The target was a bacterial YbjN domain-containing protein.

Target sequence: MEASKKRFEELLGELELSWSSSDGEDGLALYNIVIDAENDLELTAVMYGSEPDEEGVDHEDEEFYVRLLAYVDELSVDTPLDQLSLLMKLNCELPNGAYCMNPVDNVIYATMNIPVSDLSVESLDWAMDFLLDCQSIFFYEYYGDEDGGGNGGAQA

Starting minibinder sequence: RRRLRARRRLEILRAFVEALERLEDPSDDENRRRWRILDIFIANNLRYFGDDPALRAAFRRLKEERSKARLQEFIDALEGNPEFARLR

Co-folded model of the target and the binder:
Amino acid sequence: MEASKKRFEELLGELELSWSSSDGEDGLALYNIVIDAENDLELTAVMYGSEPDEEGVDHEDEEFYVRLLAYVDELSVDTPLDQLSLLMKLNCELPNGAYCMNPVDNVIYATMNIPVSDLSVESLDWAMDFLLDCQSIFFYEYYGDEDGGGNGGAQA
Amino acid sequence: RRRLRARRRLEILRAFVEALERLEDPSDDENRRRWRILDIFIANNLRYFGDDPALRAAFRRLKEERSKARLQEFIDALEGNPEFARLR
């Protein structure tokens, strides 16, 4: 894992992004990546291994992955079924990644898992931009077509 | 290749900002949540407009004061941004 963390952190530096990390004792590495400090726009990353760590097998060729997460929304109090149904629909349409919800805090994210071996400055930049696109697409689809749900949304 | 996605995001941003011109009470809890989510959406999309200090300043003022006047100033700054104009 340490080599993979160094690689990922070098790529973040090449993109001129500020970041902070915390290491989980359970084999996870957690990152907060600052996209726009002035406007509090951040992404989260989790680094994890692909192999189960048991059976006394040396996994010298173990792959490590980065899961990128972009905040999307919080579970709706008023229309949770409409919101979750839209998320499921969008998941069928995505070329990569997925929307998901953390059931502990009911926060909805757009996520993508990328092998560290596939990361480059270009692919990491693309992946982060793609997740920010997912954030915007959901926002438009869920909030952009409101005409009776509690705001003055646009009417056709 | 991802220019199509960026162009779609700019069109979505424009439409959403225009829809929020109808928000009347930014102190209401529901409107405050919607404003917070909008701030994330705008910040997300401002990354695409290059280094435009006037646009970023207009957004900062809108975050400080949720009024129709500040919203109109932001829309005007967005309309004057070369990257946004190129995508019309």

All structures and changes in binding described here were predicted by computation, and none was checked by experiment.

## Candidate 1: position 12

Mutating Ile12 to Ala, in the binder's first helix, was predicted to strengthen binding. Isoleucine had rested against the target's Tyr140. Alanine kept that contact and added the target's Phe139, while the binder's Ala15 reached the target's Gly144. The smaller side chain may have let the helix settle against these aromatic rings. This candidate became the parent, the design on which further mutations were made.

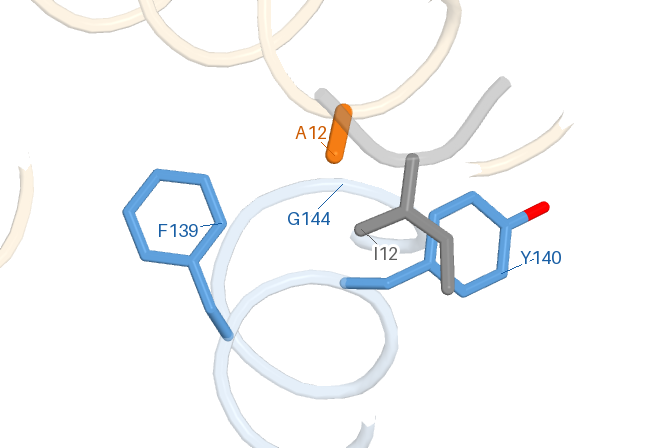
Ile12 to Ala near the target's Phe139, Tyr140 and Gly144, with the old binder overlaid on the new pose, the old side chain gray, the new one orange and target residues blue. Throughout, dashed lines are the polar contacts of just the one model drawn; only those that persist from model to model count as bonds in the text.

## Candidate 2: position 41

Phe41 to His, in the second helix, was predicted to weaken binding. Phenylalanine had lain against the target's Ser136 and Phe139, whereas histidine touched only Phe139. The binder's Ala15 also lost the target's Gly144. A smaller, more polar ring probably filled this site less well. The parent was retained.

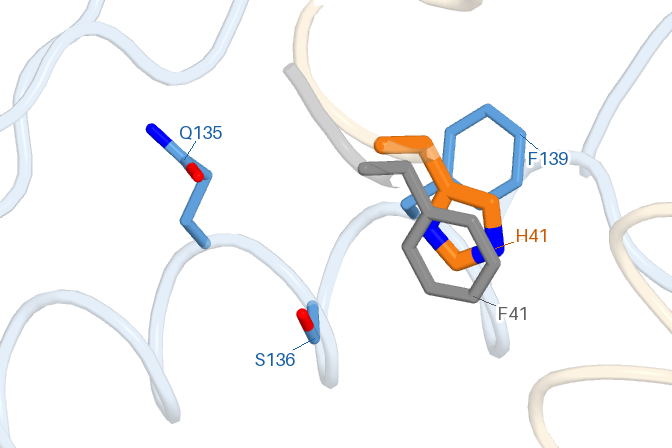
Phe41 to His, with the target's Gln135, Ser136 and Phe139.

## Candidate 3: position 33

Replacing Arg33 with Asn in the second helix was predicted to be strongly deleterious. Arginine had formed a salt bridge with the target's Asp73 and a hydrogen bond with its Tyr143. The mutant could not be placed reliably on the target, so its contacts were unknown, but a short, uncharged asparagine was unlikely to replace both interactions. The mutation was discarded.

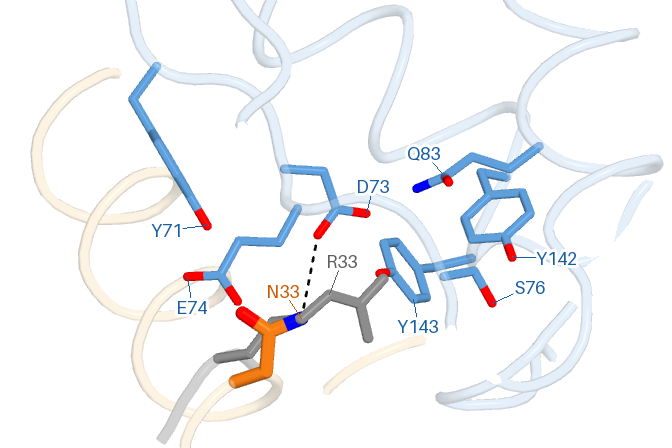
Arg33 to Asn, with target residues including Asp73, Glu74 and Tyr143.

## Candidate 4: positions 1, 37 and 40

Together, Arg1 to Ser, Ile37 to Ala and Ile40 to Arg were predicted to be beneficial. Position 1 had no stable contact in either form. In the second helix, Ala37 gave up isoleucine's contact with the target's Asp73, kept Phe139 and Tyr143, and gained a backbone hydrogen bond to Gln135. Arg40 lay against the target's Tyr71 and Gln135, as isoleucine had. The binder's Glu30 also gained hydrogen bonds to the target's Ser76 and Val77 backbone. Less bulk at 37 and positive charge at 40 may both have suited this acidic neighborhood, though their effects were not separated. All three mutations were carried forward.

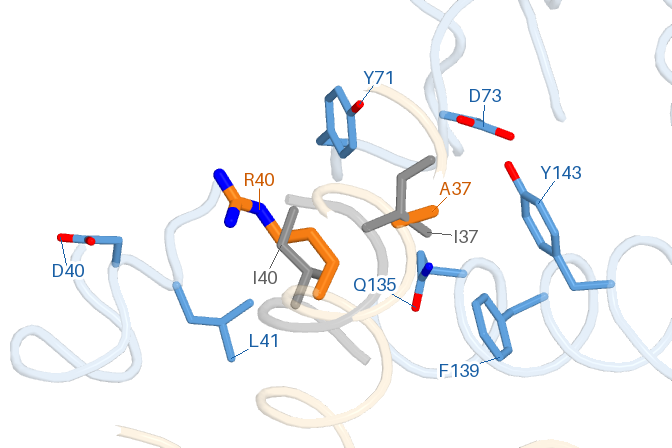
Ile37 to Ala and Ile40 to Arg, with target residues including Tyr71, Asp73, Gln135, Phe139 and Tyr143.

## Candidate 5: positions 8, 36 and 41

Binding was predicted to weaken with Arg8 to Ile, Arg36 to Val and Phe41 to Leu. On the target, Arg8 had touched Tyr140 and paired with Glu141, while Arg36 had touched Tyr71 and paired with Glu74. Neither replacement made a lasting contact. Leu41 kept the target's Ser136 but lost Phe139, and the binder shifted. Losing salt bridges and aromatic packing together plausibly explained the decline, and the parent stood.

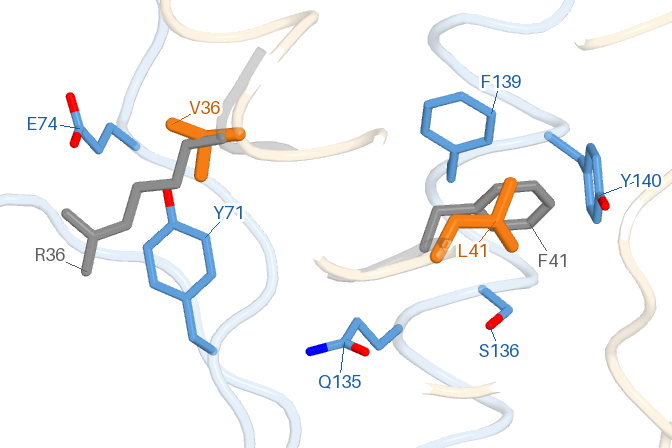
Phe41 to Leu and Arg36 to Val, with target residues including Tyr71, Glu74, Ser136 and Phe139.

## Candidate 6: positions 8, 18 and 45

The combination of Arg8 to Leu, Glu18 to Asp and Asn45 to Gln was predicted to be roughly neutral. Leu8 lost arginine's contacts with the target's Tyr140 and Glu141, but Asp18 avoided glutamate's close approach to the like-charged Asp145. Gln45 preserved the hydrogen bond to the target's Ser136. In a shifted pose, the binder's Arg2 paired with the target's Asp129. Gains and losses may have canceled, and the parent was kept.

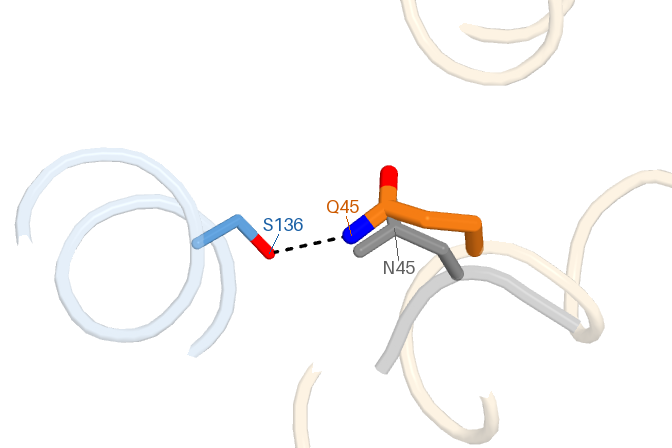
Asn45 to Gln, with the target's Ser136.

## Candidate 7: positions 8 and 12

Arg8 to Glu, paired with the reversion of Ala12 to Ile, was predicted to strengthen binding. Glu8 lost the salt bridge to the target's Glu141 and only grazed Tyr140, while Ile12 touched Phe139 and Tyr140 just as alanine had. Elsewhere, the binder's Leu4 reached the target's Ser136, and Arg40 formed a hydrogen bond to the target's Asn39 backbone. These changes did not clearly explain the gain. Given candidate 1, either the preference at 12 depended on its surroundings or Glu8 outweighed a cost there. This became the parent.

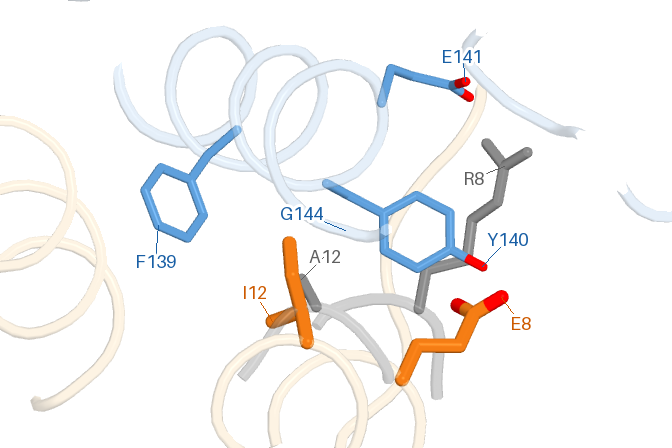
Ala12 to Ile and Arg8 to Glu, with the target's Phe139, Tyr140, Glu141 and Gly144.

## Candidate 8: position 34

Changing Arg34 to Tyr in the second helix was predicted to weaken binding considerably. Arginine had lain against the target's Tyr143, which the new ring hardly reached. The binder's Ile12 also lost the target's Phe139, and Ala37 lost its backbone hydrogen bond to the target's Gln135. A long, flexible, positive side chain probably suited this part of the acidic target better than a rigid ring. Arg34 was retained.

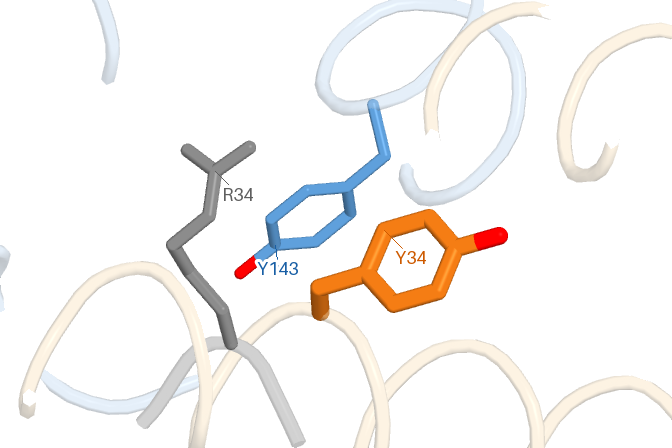
Arg34 to Tyr, with the target's Tyr143.

## Candidate 9: positions 16, 41 and 63

Phe16 to Leu, Phe41 to Met and Lys63 to Arg were jointly predicted to be deleterious. Leu16 held the target's Phe139 but lost Tyr143, and Met41 kept Phe139 while exchanging Ser136 for Gln135. In the third helix, Arg63 preserved lysine's hydrogen bond to the target's Asn39 and added a bond to the Glu38 backbone and a salt bridge with Asp40. The pose moved, and these polar gains apparently failed to offset the removal of two aromatic rings. The parent was unchanged.

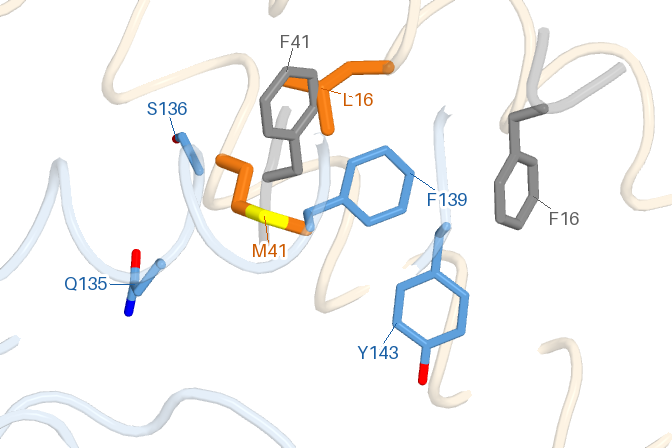
Phe41 to Met and Phe16 to Leu, with the target's Gln135, Ser136, Phe139 and Tyr143.

## Candidate 10: positions 4, 30 and 33

A candidate carrying Leu4 to Phe, Glu30 to Val and Arg33 to Met was predicted to weaken binding sharply. Phe4 kept the target's Ile137 and Tyr140 but lost Ser136. Val30 could not reproduce glutamate's hydrogen bonds to the target's Ser76 and Val77 backbone, and Met33 only brushed Asp73 and Tyr143, arginine's former partners. The binder shifted, probably because this end of the second helix had lost its polar anchors. None of the mutations was kept.

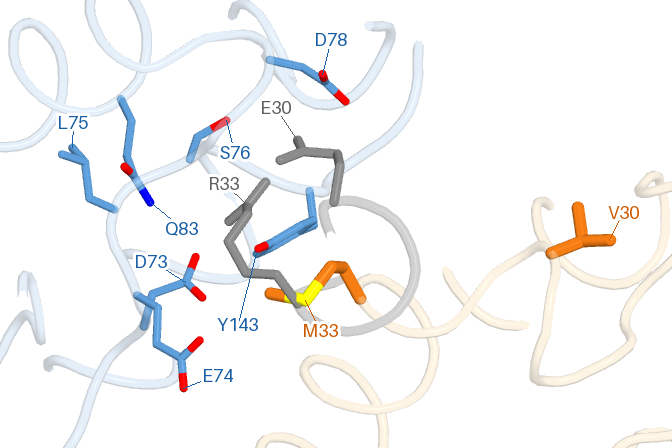
Arg33 to Met and Glu30 to Val, with target residues including Asp73, Ser76, Asp78 and Tyr143.

## Candidate 11: positions 30, 41 and 56

Glu30 to Ile, Phe41 to His and Arg56 to Glu were predicted to be highly deleterious in combination. No dependable model of the complex emerged. His41 had already been unfavorable alone, and isoleucine lacked the hydrogen-bonding group of Glu30. In the third helix, Arg56 had paired with the target's Asp36 and Glu38, which would be expected to repel a glutamate. The parent remained in place.

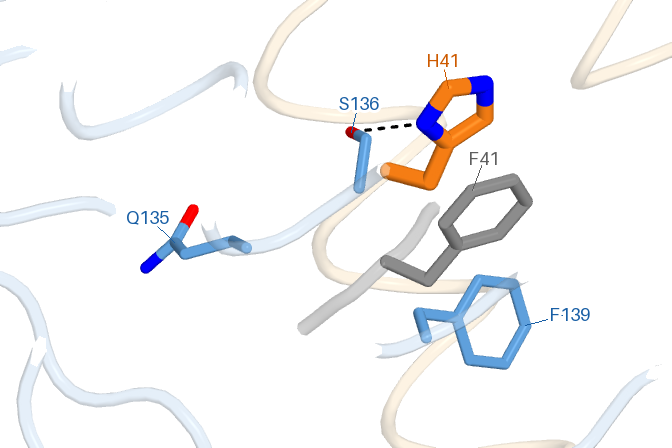
Phe41 to His, with the target's Gln135, Ser136 and Phe139.

## Candidate 12: positions 30 and 33

With Glu30 to Ile and Arg33 to Lys, binding was predicted to weaken greatly. Ile30 had no persistent contact. Lys33 rested on the target's Tyr143 but made neither arginine's hydrogen bond to it nor the salt bridge with Asp73. As the pose moved, the binder's Arg36 also lost its salt bridge with the target's Glu74. Positive charge at 33 thus seemed insufficient, at least without Glu30, and the pair was rejected.

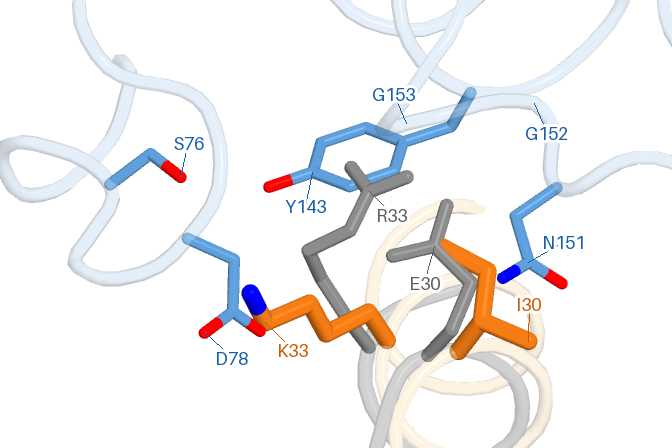
Arg33 to Lys and Glu30 to Ile, with the old binder overlaid on the new pose and target residues including Ser76, Asp78 and Tyr143.

## Candidate 13: positions 2 and 47

Arg2 to Lys with Arg47 to Ala was predicted to weaken binding. Arg2 had made only marginal contacts, which lysine lost. Arg47, in the second helix, had paired with the target's Asp129 and lain against Leu132, and alanine did neither. That loss was the likelier cause, although it was not tested alone. Both arginines stayed.

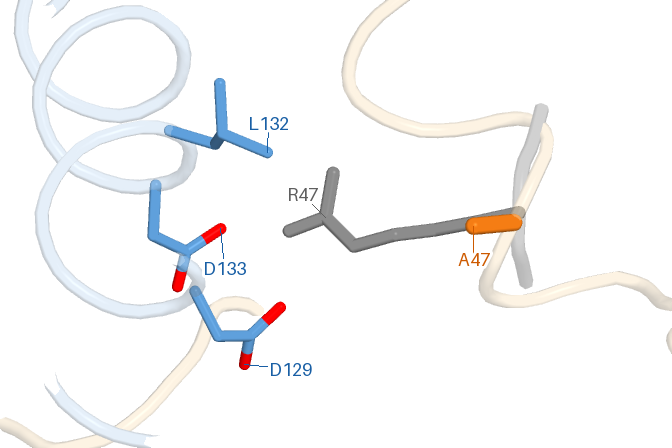
Arg47 to Ala, with the target's Asp129, Leu132 and Asp133.

## Candidate 14: positions 15 and 23

Introducing Ala15 to Lys and Leu23 to Met was predicted to be beneficial. Alanine had scarcely reached the target's Gly144, whereas lysine formed a hydrogen bond to its backbone. Loop position 23 made no stable contact either way. The binder's Arg2 also paired with the target's Glu141, and Glu11 bonded to the target's Tyr140. Lysine's reach may have helped secure the first helix, but its effect was not isolated. Both mutations entered the parent.

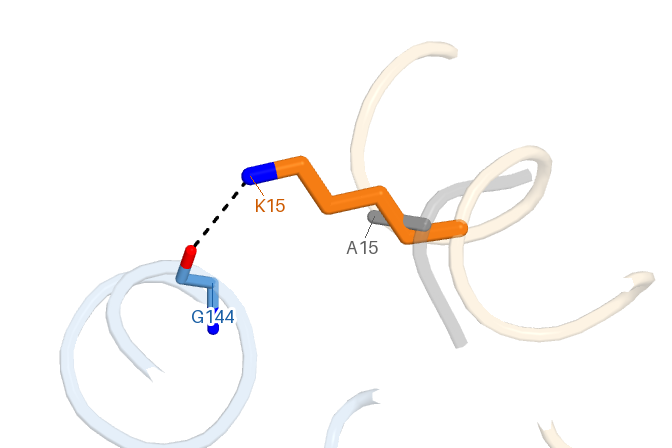
Ala15 to Lys, with the target's Gly144.

## Candidate 15: position 27

The loop mutation Ser27 to Glu was predicted to strengthen binding. Neither residue touched the target consistently. The binder's Phe16 lost the target's Tyr143, and Asn44 lost its hydrogen bond to the target's Leu132 backbone, so the contacts did not explain the gain. Glu27 was carried forward.

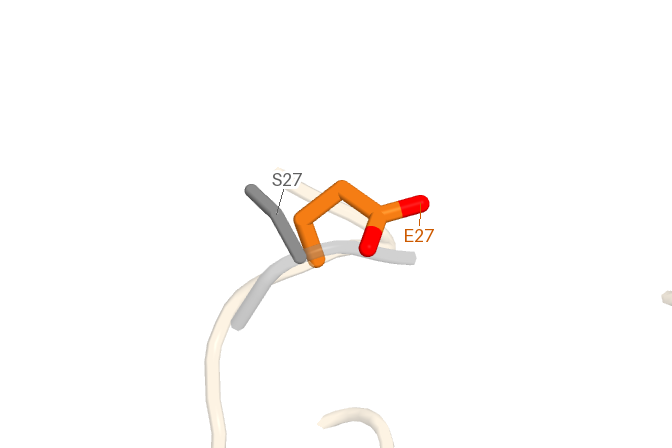
Ser27 to Glu, with no target residue close enough to be drawn.

## Candidate 16: positions 8, 34 and 36

Glu8 to Ser, Arg34 to Asn and Arg36 to Ala were together predicted to be severely deleterious. Ser8 lost the target's Tyr140, Asn34 kept only a trace of the contact with Tyr143, and Ala36 lost the salt bridge with Glu74. The pose changed as well. The shorter side chains probably could not span the interface, and removing two positive charges may have added to the cost. The parent was retained.

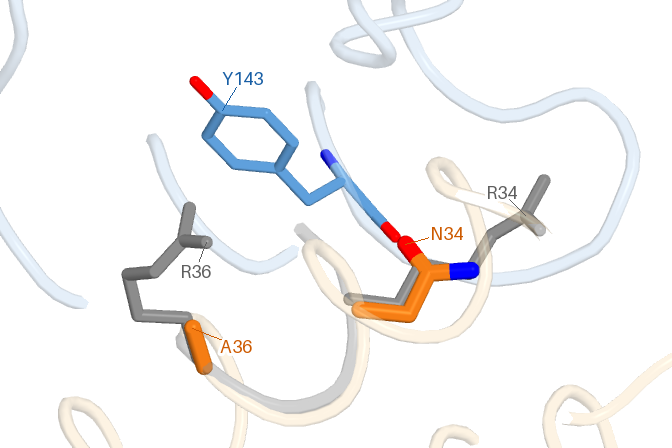
Arg34 to Asn and Arg36 to Ala, with the old binder overlaid on the new pose and the target's Tyr143.

## Candidate 17: positions 30 and 37

Combining Glu30 to Ala with Ala37 to Ser was predicted to weaken binding substantially. Ala30 lost the hydrogen bonds to the target's Ser76 and Val77 and barely reached Asp78. Ser37 stayed against the target's Phe139 and Tyr143, trading the backbone bond to Gln135 for a hydrogen bond to Asp73. As in earlier candidates lacking Glu30, its hydrogen bonds appeared to matter more than its repulsion from Asp78, though serine may have shared the blame. Neither mutation was adopted.

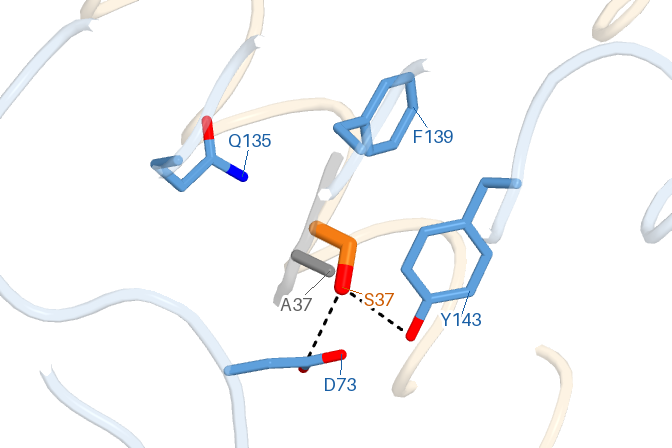
Ala37 to Ser, with the target's Asp73, Gln135, Phe139 and Tyr143.

## Candidate 18: positions 5, 12 and 49

Arg5 to Ser, Ile12 to Ala and Phe49 to Ala were collectively predicted to strengthen binding. Positions 5 and 49 had no stable target contact before or after. Ala12 kept the target's Phe139 and Tyr140 but released Tyr143, which the binder's Phe16 regained. The binder's Arg9 also formed a hydrogen bond to the target's Ser136. Alanine may again have eased the fit of the first helix, although the other mutations could have contributed. All three were kept.

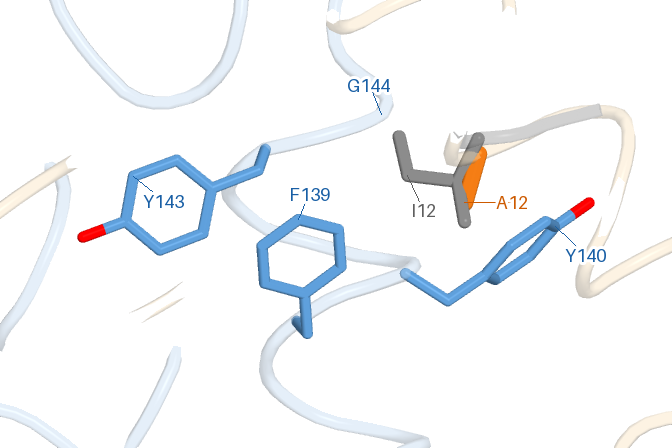
Ile12 to Ala, with the target's Phe139, Tyr140, Tyr143 and Gly144.

## What the predictions favored

Candidate 18 was the best design overall, with a confidently modeled interface and predicted binding far stronger than that of the starting design.

Final sequence: SRRLSARERLEALRKFVEALERMEDPEDDENRRRWRALDRFIANNLRYAGDDPALRAAFRRLKEERSKARLQEFIDALEGNPEFARLR

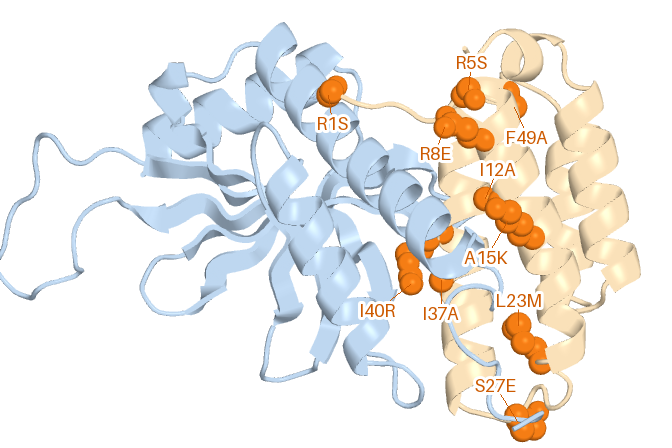
The whole final complex, with the target pale blue, the binder pale orange and side chains that differ from the start as orange spheres.

The predictions favored a nonpolar core against the target's Phe139, Tyr140 and Tyr143. The binder supplied aromatic rings at 16 and 41, Leu38, and small alanines at 12 and 37, although isoleucine at 12 also appeared in one improved candidate. Phe41 to His was unfavorable alone, as were combinations placing leucine or methionine there.

Around this core, the acidic target favored long, positive side chains. The binder's Arg33 and Arg40 paired with the target's Asp73, Arg34 with Asp78, Arg36 with Glu74, Arg47 with Asp129, and Arg56 with Asp36 and Glu38. Single mutations supported Arg33 and Arg34 most directly. Hydrogen bonds completed the interface, notably from the binder's Lys15 to the target's Gly144 and from Glu30 to the target's Ser76 and neighboring backbone.

The predictions did not reward positive charge everywhere, since improved candidates removed arginines at 1, 5 and 8 and added Glu27. They argued chiefly against replacing the core phenylalanines, exchanging Glu30 for a nonpolar residue, and shortening, neutralizing or reversing the charge of the arginines along the second and third helices.